Mutating a minibinder against a Parabasalia diphosphatase

The target was diphosphoinositol-polyphosphate diphosphatase from Parabasalia.

Target sequence: MTSYFSQANPEELLVPPVNFSLVAKGIYRGSYPNQRNFSFLRHLGLKTILFLCPEDYSQSNQEFLDANNIKLIRVPMEGNKEPFKIIPTELMNEAMCHLADRRSHPIYIHCNKGKHRTGSVVGCLRKIQQWTLTSIFEEYRRFTGTKARQIDEQFIELYNPPVQKLPHEYLPECLAHLK

Starting binder: SKLSREERNKILDKMMQTLENELQTLFNAVNAIEESGDPDSPDGKRIARALSAKIRDLMAIKHFLDGLKQQ

Co-folded model of the target and the binder:
């Protein structure tokens, strides 16, 4: 599929999902898409949606993915909530392995609002990229705003990335330092 | 004169950063119209279409620049 923005109908409105952003080459983040976002998402040429919510994917969105040959990968997280709800390390490791695999790119990471769970996943990716905690937390807070959660930042800080388990034959450019 | 691969990639990185910043501004502007404007009004549609055209152009340039770094 080579359908990029250069082939778009020039009269077509391109409405990104709320909190949409570029994470790295081939990696995007944002909120749960709705019908107004579909034309924009189609033009990204996505191969994969990385869906972080525990519930089933919405029917209308699943139909959109099927029509555009986009694979749904589910890594269901209930999020970090005090005192005892912590995202399991094995789920975050699974997400990192998908993001570290350029065969799944372009990939769109989303939860409901594109803030806490998505921000935790992106923060953990930045740990693999060896960003400073200051930069990681600045990015996390850019999307969460006043709703920032200390437990998410603590999770990211303490996260030990599974570098040896990553698909080293297929690392994306943003992780080229691991080669 | 010829640039080293390292110098070329540094220039491309700066161009890419500027482009990504501009794209983010455009994404936010579209979302602002959808949230607080009247996106279905003639003025709302005209502005959203202009922003969409810019997004389309800049994303095409981004894909082109991404391809250059792989050479």
């Amino acid at each position: 599929m080579t359908s990029y923005f250069s082939q778009a109908n020039p009269e077509e409105l391109l409405v990104p999902p709320v909190n949409f952003s570029l994470v790295a080459k081939g990696i995007y983040r944002g909120s749960y898409p709705n019908q107004r976002n579909f034309s924009f998402l189609r033009h990204l040429g996505l191969k994969t949606i990385l869906f972080l919510c525990p519930e089933d994917y919405s029917q209308s969105n699943q139909e959109f993915l099927d029509a555009n040959n986009i694979k749904l990968i589910r890594v269901p997280m209930e999020g970090n909530k005090e005192p005892f709800k912590i995202i399991p390390t094995e789920l975050m490791n699974e997400a990192m392995c998908h993001l570290a695999d350029r065969r799944s790119h372009p990939i769109y990471i989303h939860c409901n609002k594109g803030k806490h769970r998505t921000g935790s996943v992106v923060g953990c990716l930045r740990k693999i990229q060896q960003w400073t905690l200051t930069s990681i937390f600045e990015e996390y807070r850019r999307f969460t705003g006043t709703k920032a959660r200390q437990i998410d930042e603590q999770f990211i800080e303490l996260y030990n990335p599974p570098v040896q388990k990553l698909p080293h034959e297929y690392l994306p450019e943003c992780l080229a330092h691991l080669k | 004169s010829k640039l080293s691969r390292e110098e070329r990639n540094k220039i491309l990185d700066k161009m890419m950063q500027t482009l990504e910043n501009e794209l983010q501004t455009l994404f936010n502007a579209v979302n602002a119209i959808e949230e607080s404007g009247d996106p279905d009004s003639p003025d709302g549609k005209r502005i959203a279409r202009a922003l969409s055209a810019k997004i389309r152009d800049l994303m095409a340039i981004k894909h082109f620049l991404d391809g250059l770094k792989q050479q």

All structures and outcomes here were predicted by computation, with effects judged at the binding interface, and none was measured.

1. The binder was changed from R to H at position 49, S to I at 52 and A to T at 60, and predicted binding was greatly impaired. In the parent, S52 on the second helix lay against target L13 and L14 and hydrogen bonded to the L14 backbone. Isoleucine, with no hydroxyl to make that bond, met target V15 instead in a shifted pose. H49 and T60 made only glancing contacts, so the lost bond was a plausible culprit.

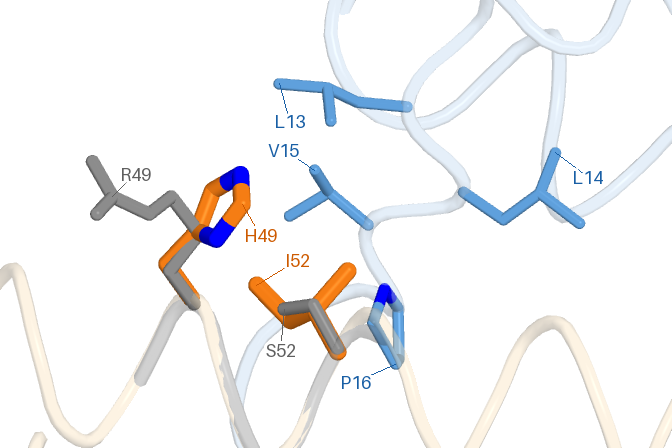
S to I at 52 and R to H at 49 near target L13 to P16, with the old binder laid onto the new pose, old side chains gray, new ones orange and target residues blue. In every panel, a dashed line is a polar contact in that particular model; the text goes by what most predictions agree on, which may be fewer bonds.

2. Relative to the parent, F to W at position 27, N to Q at 31 and M to L at 59 weakened the predicted association. On the first helix, W27 kept target F20 and F40 and traded P16 and L22 for Y28. Q31 bonded to the target backbone at P17 and F20 rather than P16, and L59 left target F5 for H43 and L44. Binder R56 also lost target F5 and A8. These exchanges pointed to no single cause.

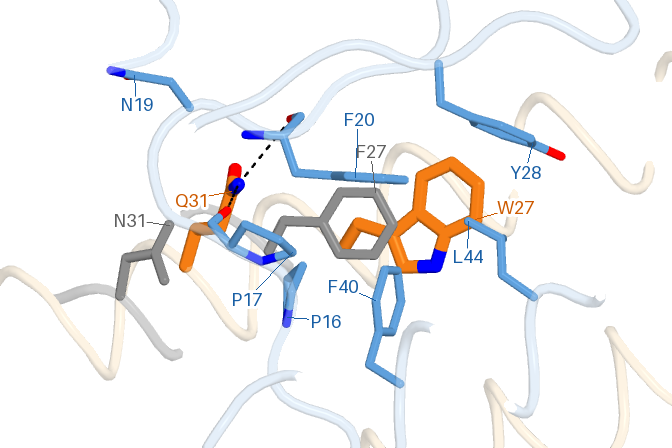
F to W at 27 and N to Q at 31, with target P16, P17, F20, Y28 and F40.

3. For E to P at position 20, R to E at 56 and M to V at 59, the computed effect was strongly unfavorable. No reliable pose emerged. The parent's R56 had lain across target F5, A8, P10 and L14, bonding to the backbone of N9 and E12, and glutamate would be a poor partner for backbone carbonyls. Proline could also have disrupted the first helix.

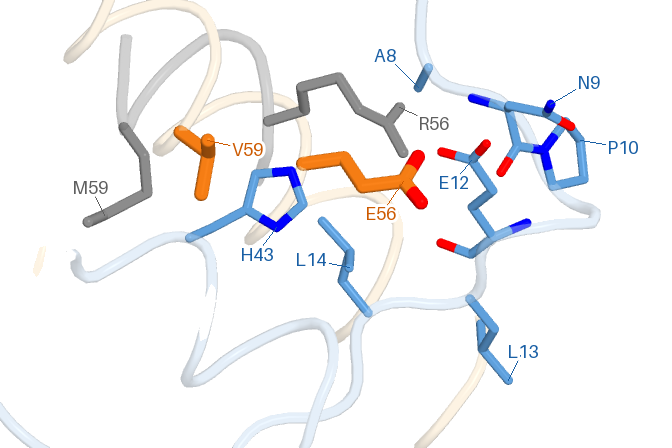
R to E at 56 and M to V at 59, with target A8, N9, P10, E12 and L14.

4. The variant with I to F at position 55, K to Y at 62 and D to E at 66 was a predicted improvement and became the parent. I55, on the second helix, had only grazed the target, whereas F55 packed against target L14, F40, H43 and L44. Y62 gave up target L22, and E66 lost its hold on target K25, which now formed a salt bridge with binder E20. Filling a largely hydrophobic patch with an aromatic ring seemed the likeliest benefit, although it was not tested alone.

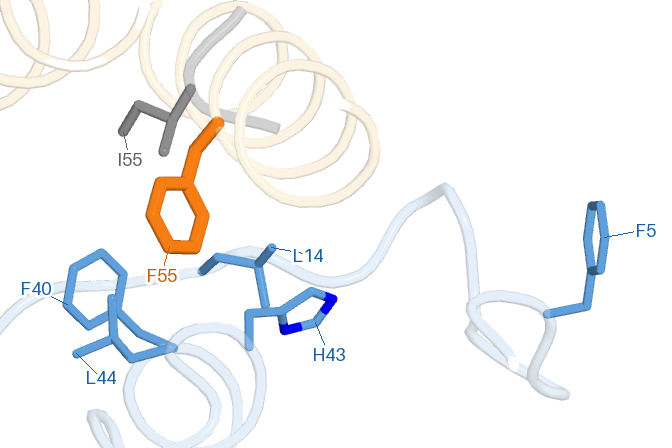
I to F at 55, with target F5, L14, F40, H43 and L44.

5. After F to Y at position 55, G to Q at 67 and K to Y at 69, the modelled interface was plausibly much less stable. The binder could not be placed with confidence. Tyrosine added a hydroxyl to a ring in mostly nonpolar surroundings, and replacing K69 removed the charge that had paired with target E173. Either could have mattered, while G67 had made no lasting contact.

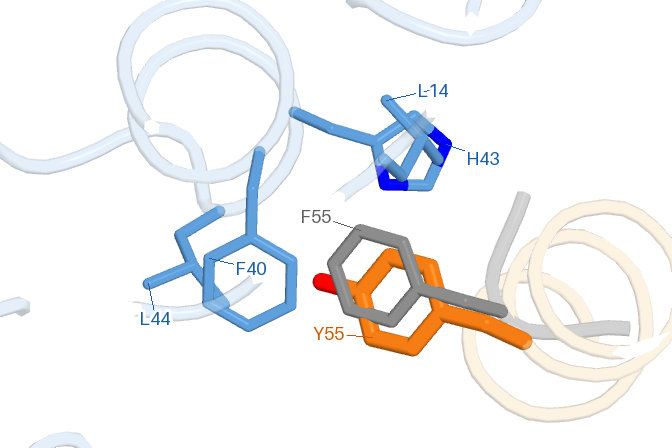
F to Y at 55, with target L14, F40, H43 and L44.

6. Changing M to H at position 59, F to V at 64 and Q to I at 71 severely impaired predicted binding. H59 rested on target L44 as methionine had, and positions 64 and 71 stayed clear of the target. Binder E20 lost its salt bridge to target K25, and binder S52 slipped off target L13, but the contacts did not explain so large a drop.

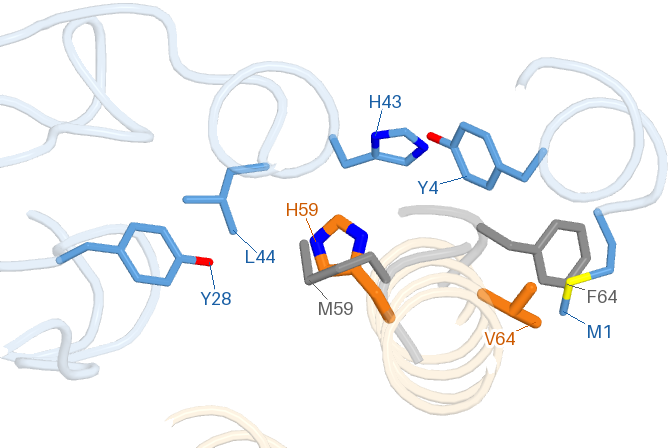
M to H at 59 and F to V at 64, with target Y4, Y28, H43 and L44.

7. Together, D to K at position 13, E to I at 20 and H to L at 63 left the predicted association about the same, and the parent was retained. K13 removed a like-charge approach to target E173, while I20 kept target L22 but lost the K25 salt bridge. L63 exchanged target Y4 and a bond to the H43 backbone for packing on F5. The pose shifted, and gains and losses may have cancelled.

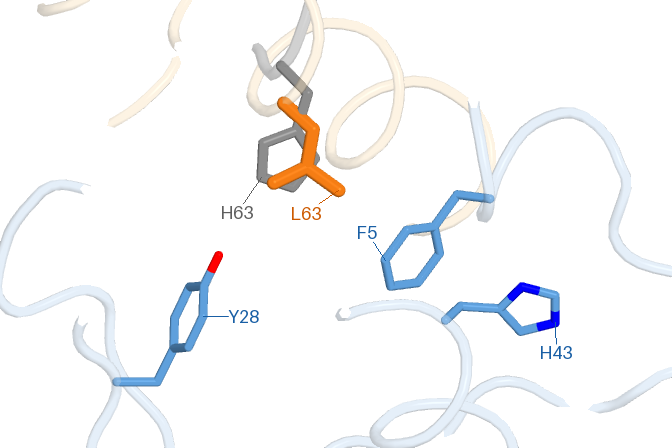
H to L at 63 near target F5, Y28 and H43, with the old binder laid onto the new pose.

8. The predicted effect of D to Q at position 13, S to A at 52 and F to M at 64 was very unfavorable. There was no dependable pose to inspect. Alanine, like isoleucine earlier, lacked the hydroxyl for bonding to the backbone of target L14, suggesting that small size was not enough at 52. Binder F64 had also been replaced in variant 6, so an indirect role for it remained possible.

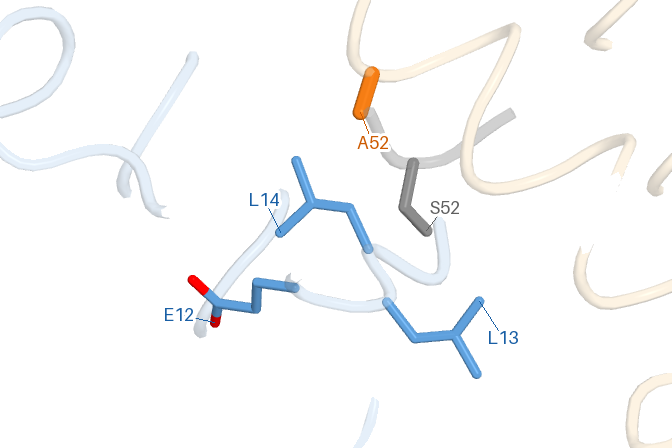
S to A at 52, with target E12, L13 and L14.

9. With N to R at position 31, M to A at 59 and K to L at 69, the binder was predicted to fall far behind the parent. Its placement was uncertain. N31 had bonded to the backbone of target N19 and F20, a close approach that arginine might have been too long for. Alanine offered less packing against target L44, and leucine could not pair with target E173.

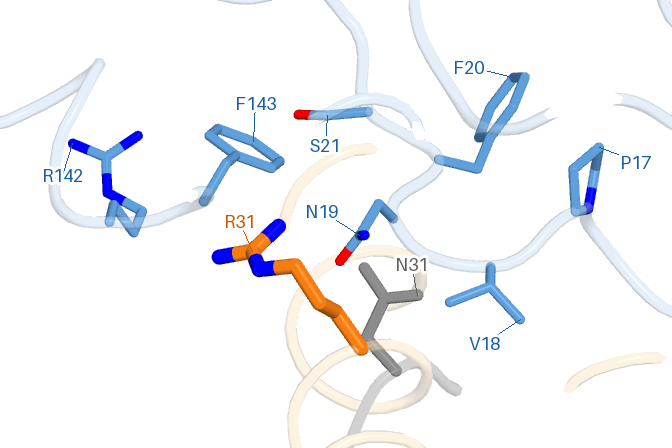
N to R at 31, with target P17, V18, N19, F20 and S21.

10. The mutations F to I at position 27, M to Y at 59 and F to P at 64 gave a predicted interface that was plausibly far less stable. No convincing complex was obtained. F27 had sat against target F20, S21 and F40, which a smaller, branched side chain might cover poorly. Tyrosine added bulk beside target L44, and proline could have broken the second helix.

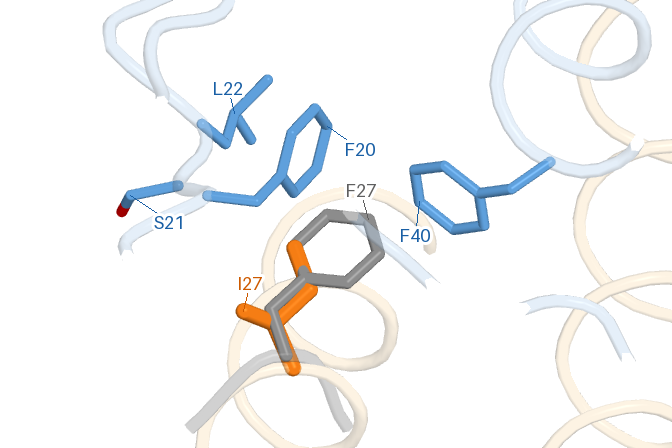
F to I at 27, with target F20, S21, L22 and F40.

11. Substituting Y to D at position 62, H to M at 63 and K to T at 69 sharply reduced expected binding. The pose was unresolved. Y62 had only brushed target K25, and H63's contacts had been given up without net cost in variant 7. That cast some suspicion on losing the K69 salt bridge to target E173, though the new aspartate could also have contributed.

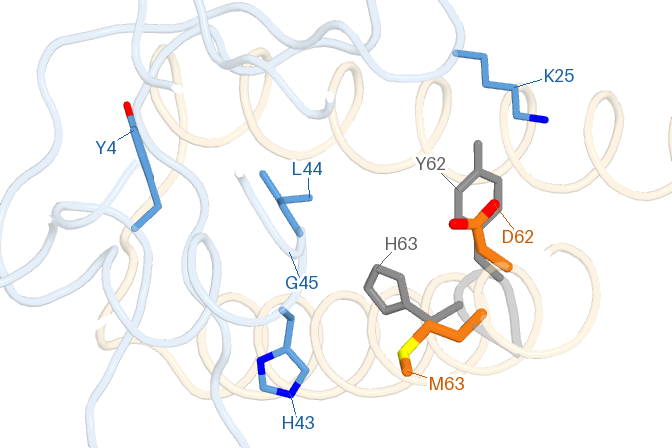
H to M at 63 and Y to D at 62, with target Y4, K25, H43 and L44.

12. Compared with the parent, Q to Y at position 24, E to L at 34 and F to Y at 55 greatly weakened the modelled association. In a shifted pose, Y24 abandoned glutamine's hydrogen bonds to target S21 and the L22 backbone for N19, R142 and F143. L34 packed against target L13, V15 and R36. Y55 bonded to the target L14 backbone but lost H43 and L44. The new contacts apparently did not make up for the old arrangement.

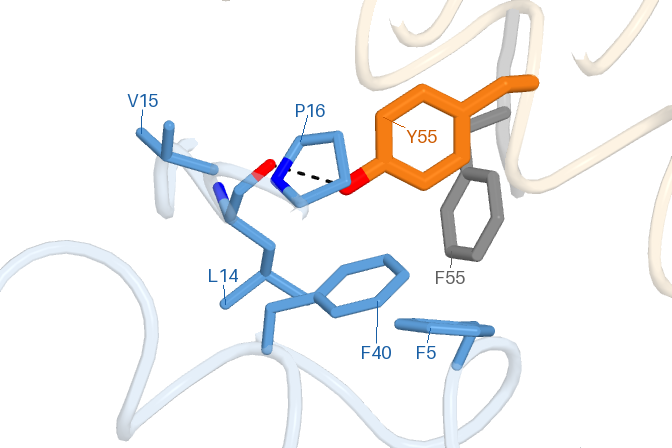
F to Y at 55 near target F5, L14 and F40, with the old binder laid onto the new pose.

13. For F to W at position 27, E to Q at 35 and A to K at 48, the computed effect was favorable, and this variant became the parent. W27 kept target F20 and F40 and added Y28, extending the aromatic packing. K48 lay along target L13, despite the like charge of nearby R36, and Q35 just reached target V18. Binder V30 and E34 gained packing on target V15. Tryptophan had reached the same aromatics in the poorer variant 2, so any benefit probably depended on the accompanying residues.

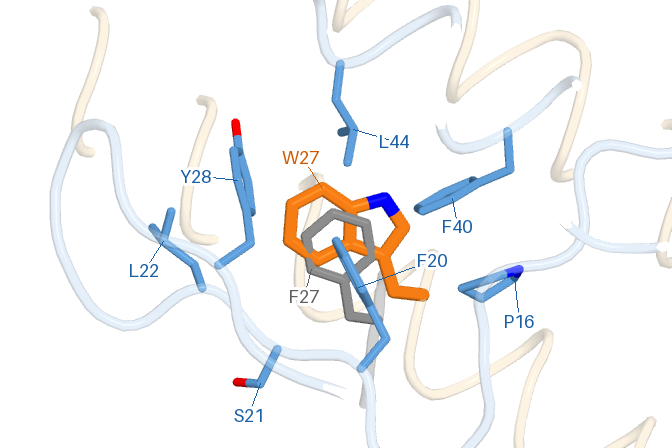
F to W at 27, with target F20, S21, Y28 and F40.

14. The combination of K to F at position 48, R to K at 49 and R to W at 56 was a large predicted regression. No trustworthy pose was found. R56 had packed on target A8 and L14 and bonded to the N9 backbone, a reach that rigid tryptophan would struggle to match. The parent's K48 packing on target L13 and R49 salt bridge to target E11 might also have suffered.

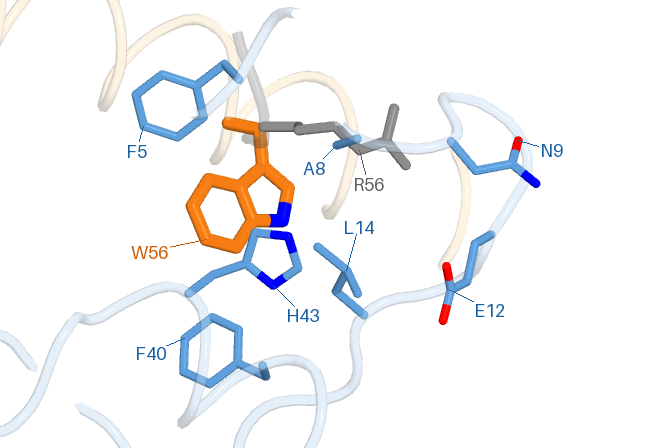
R to W at 56, with target A8, N9, E12 and L14.

15. Following Q to L at position 24, D to Y at 40 and S to V at 52, the computed complex was plausibly much less stable. The binding geometry was again uncertain. Each mutation removed a polar partner: Q24 for target S21 and the L22 backbone, loop residue D40 for target R36, and S52 for the target L14 backbone. Their separate costs could not be resolved.

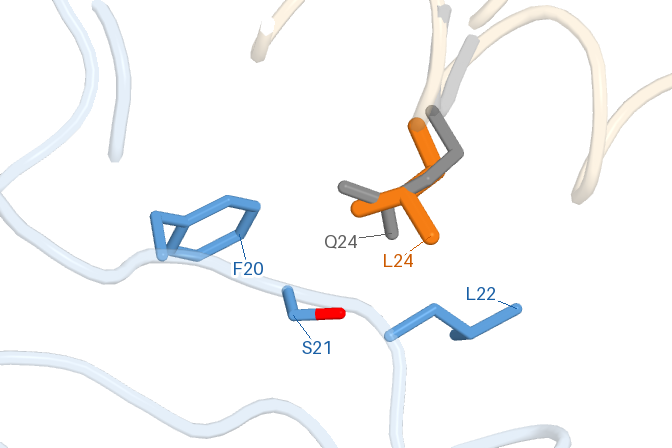
Q to L at 24 near target F20, S21 and L22, with the variant laid onto the earlier design's pose.

The best design was variant 13, which carried the mutations from variant 4 along with its own. It was predicted to bind better than the starting binder, with a confidently modelled interface.

Final binder: SKLSREERNKILDKMMQTLENELQTLWNAVNAIEQSGDPDSPDGKRIKRALSAKFRDLMAIYHFLEGLKQQ

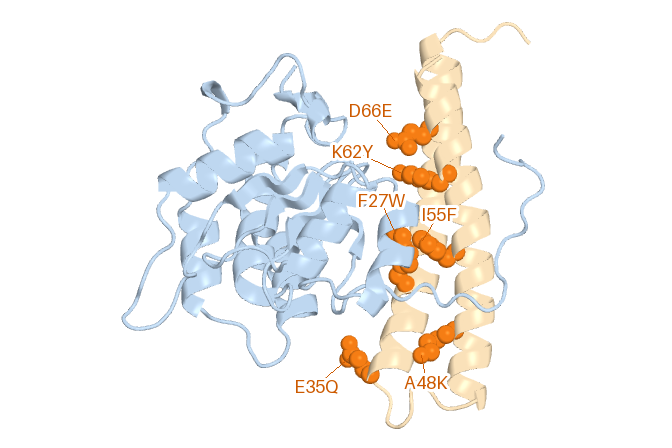
The final complex, with the target pale blue, the binder pale orange and side chains that differ from the start as orange spheres.

The predictions favored aromatic side chains on the target's hydrophobic surface: phenylalanine at binder position 55 against L14, F40, H43 and L44, and tryptophan or phenylalanine at 27 against F20 and F40. Around these, they favored hydrogen bonding from binder Q24 to target S21 and L22, and from binder S52 and R56 to the backbone of the target's N-terminal loop. Binder M59 covered target L44, while salt bridges joined binder K69 to target E173, R49 to E11, and E34 and D40 to R36. Binder positions 13, 20 and 63 tolerated a joint change.

The predictions argued against tyrosine at 55, prolines within the helices, and replacing Q24, S52, R56, M59, F64 or K69. Because the mutations always came in groups, these preferences remained inferences, best supported where different variants agreed.